The target is a galectin domain-containing protein from Bacteroidota.

Target sequence: MIEGEKYTEDVKTYFNYLITEFGFRMSNEKIRCNAFYDLQYSDGNRIVSVSYENIEDYLQVIVYMLQNGKLPDYDDKTKTLHLNRLNAQVMSIIDRNEIGLNNEFIVKFNPKLEIEKQWLKSAKELRLCLKHFKEIQ

Starting minibinder: MSLAEEITKKYADMANDYPSPELAEKDTKKFIEYLAQAEKNGKLEEMKEVTDEHVYRRKIAFEEERRRRQ

Modelled complex:
């Protein structure tokens, strides 16, 4: 079980590049019971949702393409974009050297817990997906 | 139907989409523990919100898992 404060601290740290590199701003923070946590970042056209729930220990990163300022349906395959799908797409077109450089960007973090390693891995994958977002969309 | 029964039914409907009955059973047992604690602490309305979000996001994960297997 992960505390909401720990979740918030780690995610803000690992995903700060959303703000500094991609022009996102924190747009929502949900810490509900000791059960569900979600930090959302928006650039006006997209929302990046980094969520974790303690019931099933389930980490999820989703990019939502907003239409008229509204979230798409969960099954909208063109607007509800799971990180695993985005990552598969970017890995099919990316130069291996860029993967190495992206690893160096993230290496400055020293996660101790398995869940922190999972959050950092997701942050690393998302960063490459966002750099190539127009190419894989 | 009580609020606890409503929450349980919504989770159970989602759990039918699990690709593995063993994972569904494990996760359902843990969910029931969280629900019981929420009821004991008078937090069923908050637990309903948690369950609604959880079901929504788990369906996204199930759709992605099906895509990967194809």
């Amino acid at each position: 079980m992960i505390e909401g404060e720990k979740y918030t601290e780690d995610v803000k740290t690992y995903f700060n590049y959303l703000i500094t590199e991609f022009g996102f701003r924190m747009s929502n923070e949900k810490i509900r019971c000791n059960a569900f946590y979600d930090l959302q970042y928006s650039d006006g056209n997209r929302i990046v949702s980094v969520s974790y729930e303690n019931i099933e220990d389930y980490l999820q990163v989703i990019v939502y393409m907003l239409q008229n300022g509204k979230l798409p349906d969960y099954d909208d395959k063109t607007k509800t974009l799971h990180l695993n799908r985005l990552n598969a797409q970017v890995m099919s077109i990316i130069d291996r050297n860029e993967i190495g450089l992206n690893n160096e960007f993230i290496v400055k973090f020293n996660p101790k817990l398995e869940i922190e390693k999972q959050w950092l891995k997701s942050a690393k994958e998302l960063r490459l997906c966002l750099k190539h977002f127009k190419e894989i969309q | 139907m009580s609020l606890a029964e409503e929450i349980t039914k919504k989770y159970a409907d989602m759990a039918n989409d699990y690709p593995s009955p063993e994972l569904a059973e494990k996760d359902t047992k843990k969910f029931i523990e969280y629900l019981a604690q929420a009821e004991k602490n008078g937090k069923l309305e908050e637990m309903k919100e948690v369950t609604d979000e959880h079901v929504y996001r788990r369906k996204i994960a199930f759709e992605e898992e099906r895509r990967r297997r194809q």

All structures and binding changes described here are computational predictions, not measurements.

## Candidate 1: Glu53Asn

On the binder's third helix, Glu53 forms a salt bridge with target Lys30 and touches target Phe36, but lies near the negative target Asp38. What does Glu53Asn do?

Result: Predicted affinity rises, and this candidate becomes the baseline. Asn53 still touches Phe36, while binder Glu49 takes over the bridge to target Lys30 and binder Arg57 gains one to target Glu53. Relief of repulsion from Asp38 probably contributes.

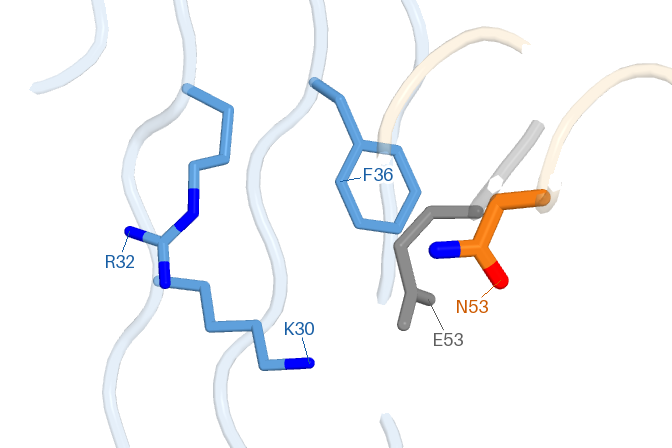
Glu53Asn, with the old side chain gray, the new one orange, and target Lys30, Arg32 and Phe36 blue. Only one of the repeated predictions is pictured each time, with dashes for its possible hydrogen bonds; the description keeps to bonds found in a majority of the models.

## Candidate 2: Val50Arg

Binder Val50, also on helix 3, rests against target Arg32, Ala35 and Phe36. How does Val50Arg fare?

Result: It underperforms badly in silico, with no reliable placement on the target. A long, positive side chain may be too large here, and Arg32 may repel it.

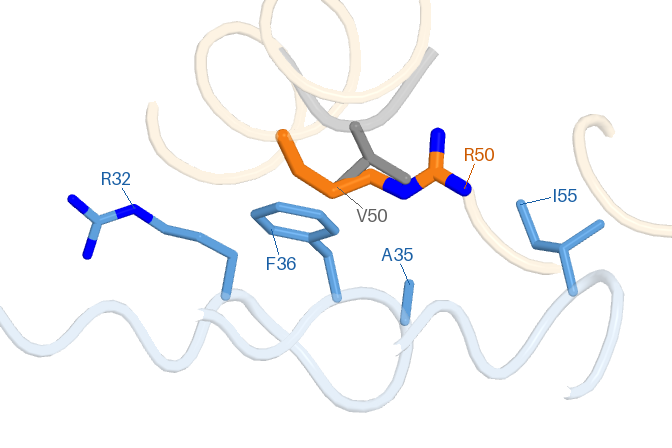
Val50Arg beside target Arg32, Ala35, Phe36 and Ile55.

## Candidate 3: Lys30Glu

Binder Lys30, on helix 2, hydrogen-bonds to the target backbone at Asn54 and Ile55, leans on Ile55 and pairs with target Asp57. What follows when Lys30Glu reverses its charge?

Result: The replacement is predicted to be tolerated, with no real gain, so lysine stays. Glu30 hydrogen-bonds to the backbone of target Glu56 instead, suggesting that the Asp57 salt bridge is dispensable.

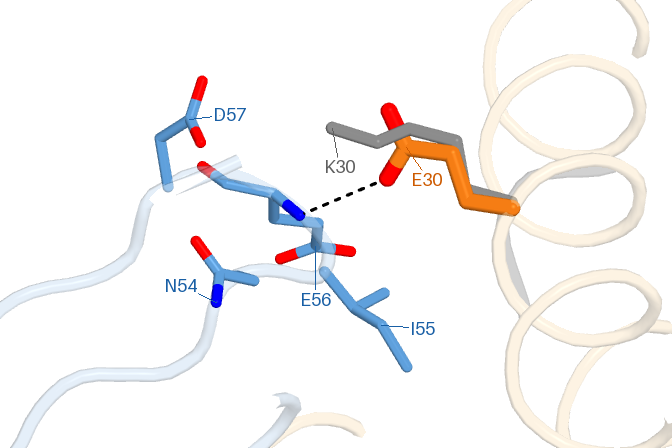
Lys30Glu with target Asn54, Ile55, Glu56 and Asp57.

## Candidate 4: Glu46Leu

On helix 3, binder Glu46 touches target Arg32 and hydrogen-bonds to the backbone of target Cys33. What is the effect of Glu46Leu?

Result: It is predicted to be severely damaging, and the binding arrangement becomes uncertain. Leucine's side chain cannot make that hydrogen bond, though this alone may not explain the loss.

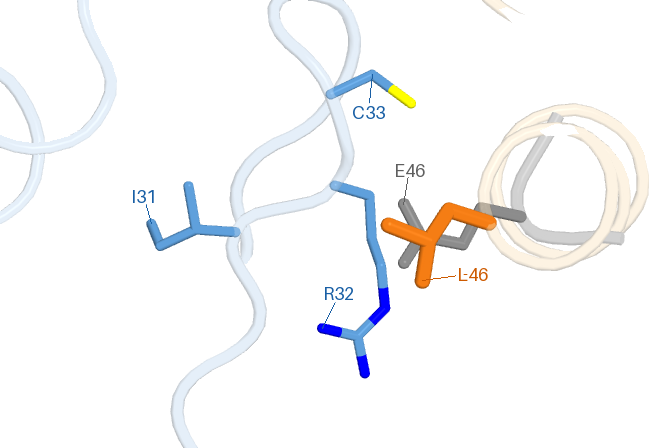
Glu46Leu near target Ile31, Arg32 and Cys33.

## Candidate 5: Lys30Pro

Binder Lys30 still reaches target Asn54, Ile55 and Asp57. How does the design respond to Lys30Pro?

Result: Predicted affinity falls steeply, and no dependable complex emerges. Proline lacks the backbone amide hydrogen used in helical hydrogen bonding, so it probably distorts helix 2.

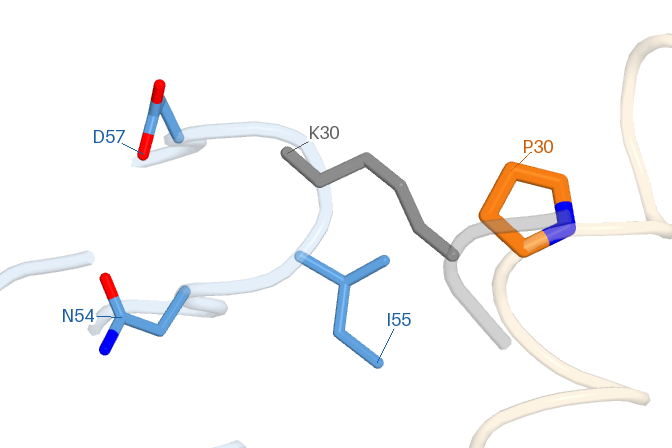
Lys30Pro with target Asn54, Ile55 and Asp57.

## Candidate 6: Lys30Gly

What if Lys30Gly removes the binder side chain that meets target Asn54, Ile55 and Asp57 altogether?

Result: This candidate is predicted to bind more weakly. Gly30 makes no lasting contact with the target, and its flexibility may also loosen the helix.

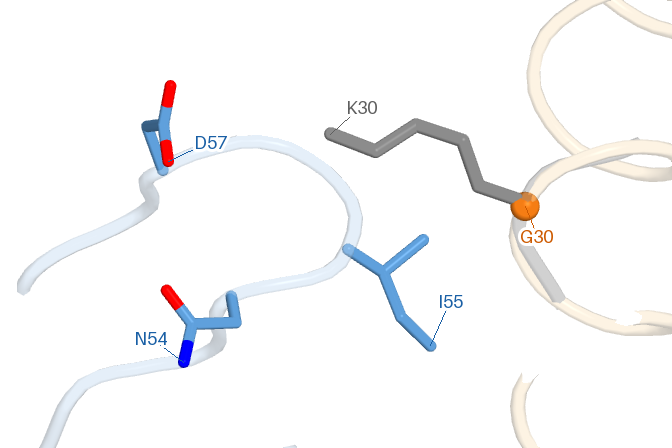
Lys30Gly alongside target Asn54, Ile55 and Asp57.

## Candidate 7: Phe31Arg

Binder Phe31, on helix 2, lies against target Ile55. What comes of trading its aromatic ring for a positive charge with Phe31Arg?

Result: The candidate outperforms the baseline in silico and replaces it. Arg31 keeps the Ile55 contact and adds salt bridges to target Glu53 and Glu56, although binder Lys30 loses its bridge to target Asp57. Arginine likely suits this spot because its hydrocarbon stem can cover isoleucine while its tip reaches the acids.

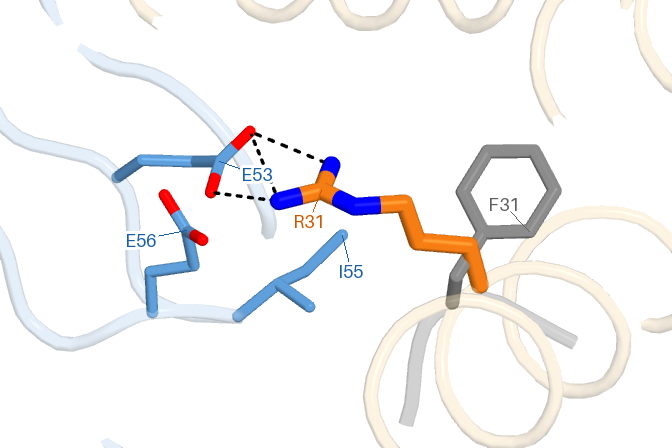
Phe31Arg among target Glu53, Ile55 and Glu56.

## Candidate 8: Val50Trp

In this baseline, binder Val50 sits against target Ala35 and Phe36. How does the larger side chain of Val50Trp compare?

Result: Much weaker binding is predicted. Trp50 touches target Arg32 and Phe36, but the binder shifts, and its Glu49 loses the bridge to target Lys30. Together with the arginine variant, this suggests there is little spare room.

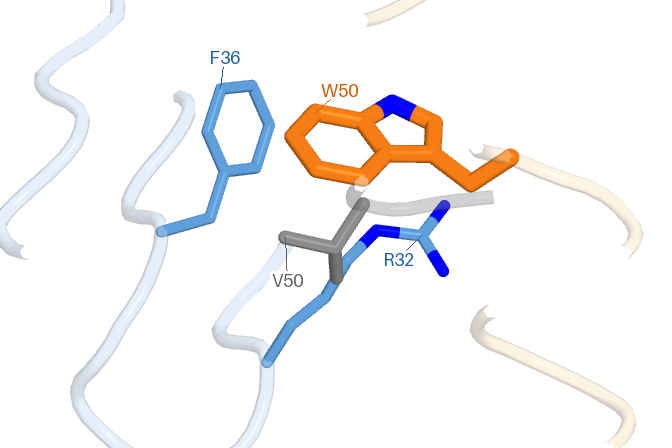
Val50Trp by target Arg32 and Phe36, with the old binder overlaid on the new pose.

## Candidate 9: Glu49Thr

From helix 3, binder Glu49 forms salt bridges with target Lys30 and Arg32. What happens with Glu49Thr?

Result: Predicted affinity drops sharply. Thr49 only grazes Arg32, and both bridges disappear. A short, neutral side chain seems a poor partner for this positive patch.

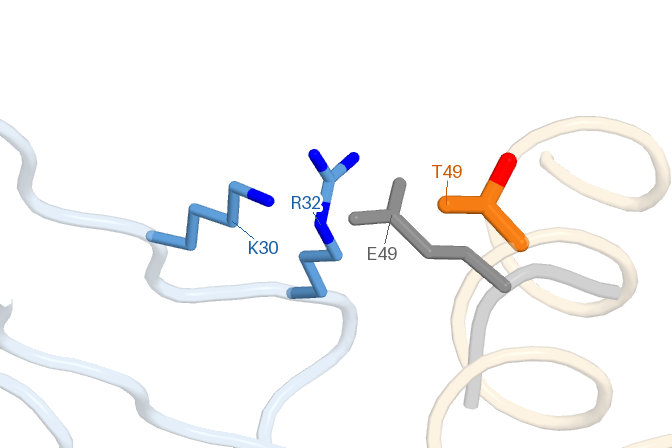
Glu49Thr opposite target Lys30 and Arg32.

## Candidate 10: Glu46Asp

Binder Glu46 contacts target Arg32 and the backbone of target Cys33. Does shortening it by one carbon, with Glu46Asp, matter?

Result: Predicted affinity is essentially unchanged, and the baseline stands. Asp46 lies against Arg32 and Cys33 without the backbone hydrogen bond, which therefore appears inessential.

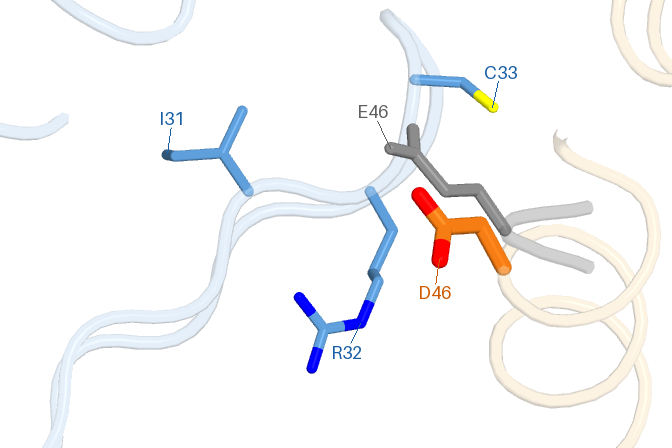
Glu46Asp beside target Ile31, Arg32 and Cys33.

## Candidate 11: Asp52Ile

Binder Asp52, on helix 3, has no consistent contact with the target. What does Asp52Ile change?

Result: It is predicted to be highly advantageous and joins the baseline. Ile52 makes no consistent contact either. Elsewhere, binder Tyr11 gains a hydrogen bond to target Glu56 and binder Glu46 a salt bridge to target Arg32, while binder Glu49 loses its bridge to target Lys30. The benefit is presumably indirect: isoleucine suits a helix better than aspartate and may steady the binder's fold.

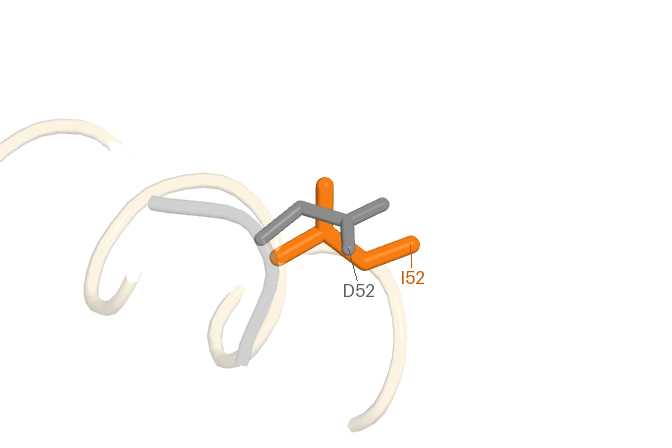
Asp52Ile, with the old binder overlaid on the new pose and no target residue near enough to draw.

## Candidate 12: Tyr11Lys

Binder Tyr11, on helix 1, now rests on target Glu56 and hydrogen-bonds to it. How does Tyr11Lys perform next to that acid?

Result: It underperforms by a wide margin in silico, even though Lys11 forms a salt bridge with Glu56. Charge pairing apparently cannot make up for the ring, which may help hold this part of the interface in shape.

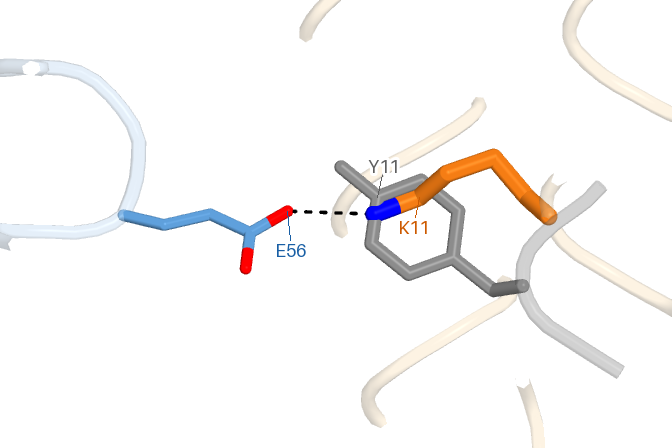
Tyr11Lys next to target Glu56.

## Candidate 13: Glu46Trp

Binder Glu46 now touches target Arg32 and Cys33 and pairs with the arginine's charge. Where does Glu46Trp leave the design?

Result: It comes out about level in silico and is not kept. Trp46 lies against Arg32, which loses its bridges to binder positions 46 and 49. The broad ring may compensate by covering the arginine in a way leucine cannot.

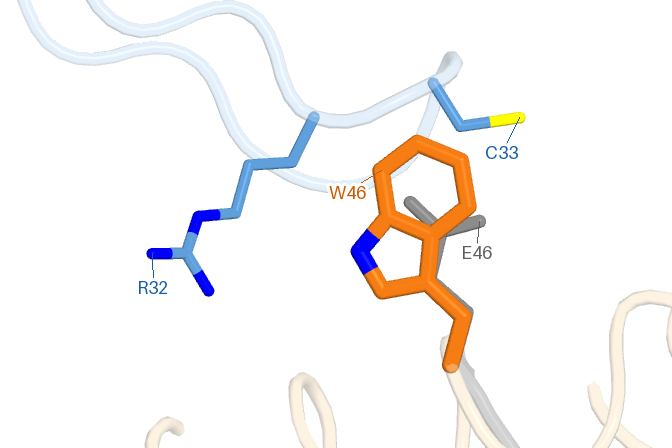
Glu46Trp with target Arg32 and Cys33.

## Candidate 14: His54Tyr

On helix 3, binder His54 nestles among target Glu53, Glu56 and Tyr58, hydrogen-bonding to Glu56. What does a different polar ring, from His54Tyr, do here?

Result: Predicted affinity falls. Tyr54 has the same partners and also hydrogen-bonds to Glu56, so the contacts do not explain the difference.

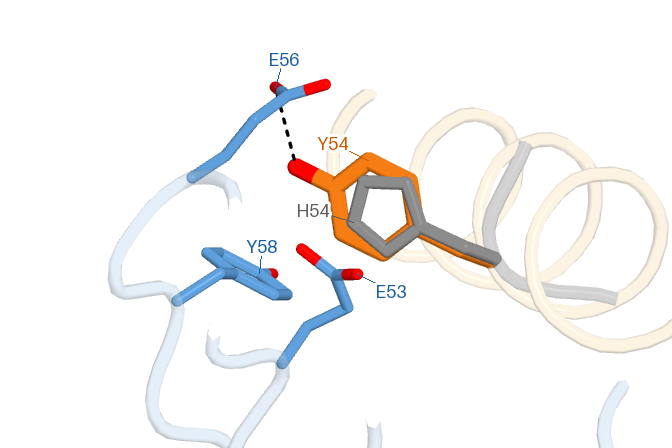
His54Tyr among target Glu53, Glu56 and Tyr58.

## Candidate 15: Lys30Asp

By now, binder Lys30 touches only target Ile55. How does Lys30Asp turn out?

Result: It is predicted to be very damaging, leaving no trustworthy bound structure. Glutamate is tolerated here in an earlier baseline, so charge alone is an unlikely cause. Aspartate, like glycine and proline, is a poor helix former, which could account for all three losses.

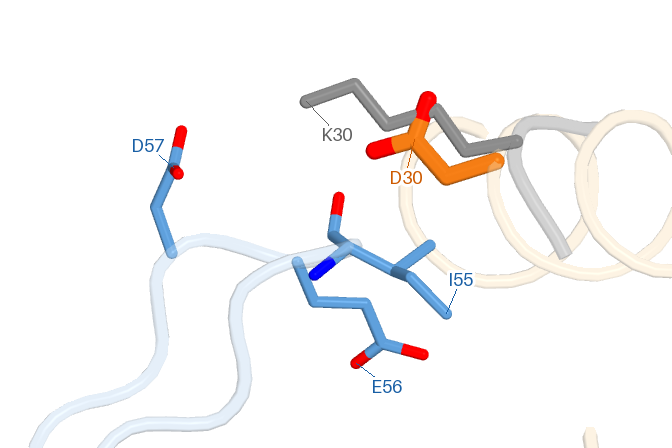
Lys30Asp overlaid on the earlier design's pose, near target Ile55, Glu56 and Asp57.

## Candidate 16: Glu64Trp

Toward the end of helix 3, binder Glu64 forms a salt bridge with target Lys77 and touches target His82. What does Glu64Trp bring?

Result: Predicted binding hardly moves, so glutamate stays. Trp64 spreads over target Asp75, Asp76, Lys77 and His82, and this wider contact may simply offset the lost bridge.

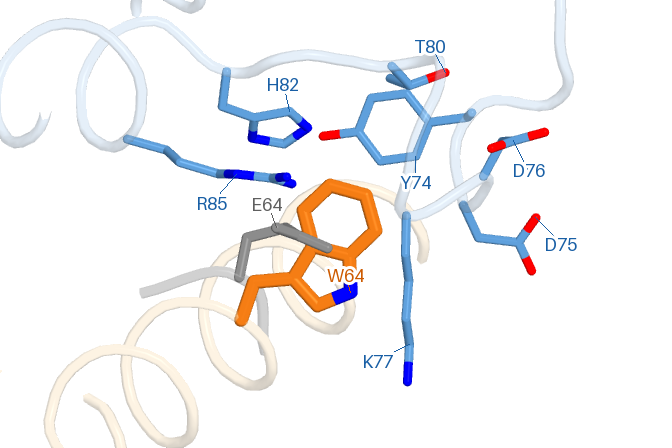
Glu64Trp with nearby target residues, including Asp75, Asp76, Lys77 and His82.

## Candidate 17: Glu65Asp

The next binder residue, Glu65, hydrogen-bonds to target Asn84. Does Glu65Asp make a difference?

Result: The replacement is predicted to be neutral and is not carried forward. The shorter Asp65 only brushes Asn84, implying that the hydrogen bond contributes little.

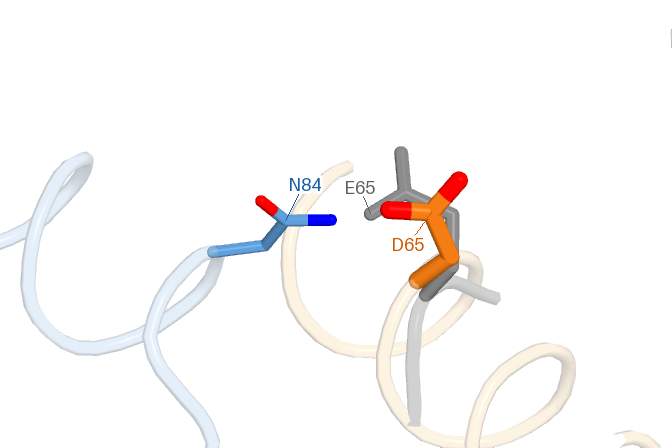
Glu65Asp near target Asn84.

## Candidate 18: Met47Phe

Binder Met47, on helix 3, leans on target Cys33. How does Met47Phe compare?

Result: The candidate is predicted to bind far more weakly, although Phe47 reaches target Ile55 as well as Cys33. Farther along the helix, binder Arg57 loses a backbone hydrogen bond with target Tyr74, and binder Arg68 loses contact with target Arg85. The rigid ring may nudge the helix out of position.

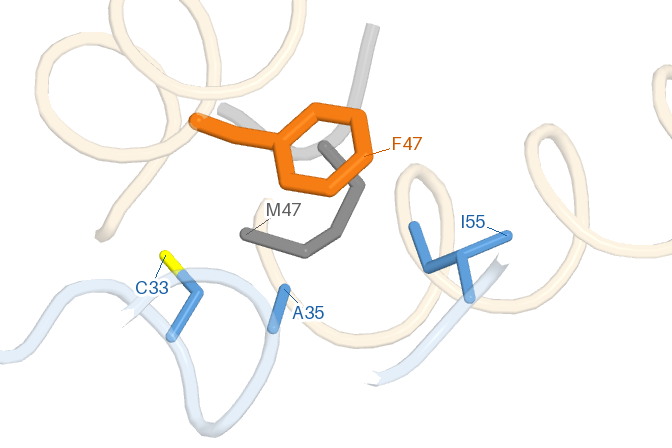
Met47Phe beside target Cys33, Ala35 and Ile55.

## What the predictions favor

The best design combines Phe31Arg, Asp52Ile and Glu53Asn, and is predicted to bind much more tightly than the start.

Final sequence: MSLAEEITKKYADMANDYPSPELAEKDTKKRIEYLAQAEKNGKLEEMKEVTINHVYRRKIAFEEERRRRQ

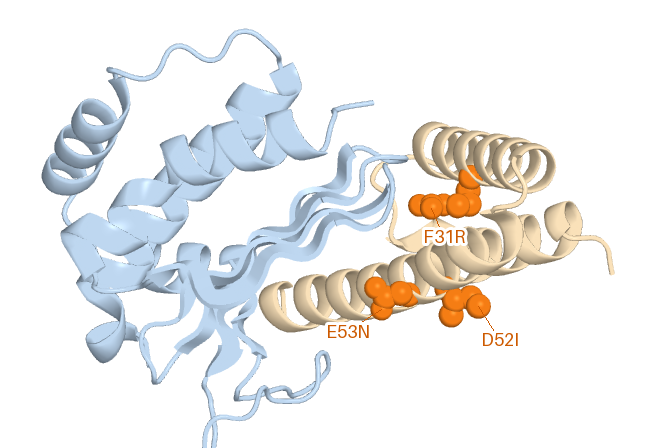
The final complex, with the target pale blue, the binder pale orange and side chains that differ from the start as orange spheres.

Around target Glu53, Ile55 and Glu56, the predictions favor a binder with arginine at 31, tyrosine at 11 and histidine at 54, each combining close packing with a polar interaction. Near target Arg32, Cys33 and Phe36, they favor flexible methionine at binder position 47, acidic glutamate at 49, compact valine at 50 and neutral asparagine at 53. Isoleucine is preferred to aspartate at 52, and helix-friendly lysine or glutamate at 30, probably for the sake of the binder's own structure.

Binder positions 64 and 65 tolerate the replacements tried, while 46 accepts aspartate or tryptophan but not leucine. The predictions argue against extra bulk at 47 or 50, poor helix formers at 30, threonine in place of the acid at 49, and trading the ring at 11 for lysine's charge.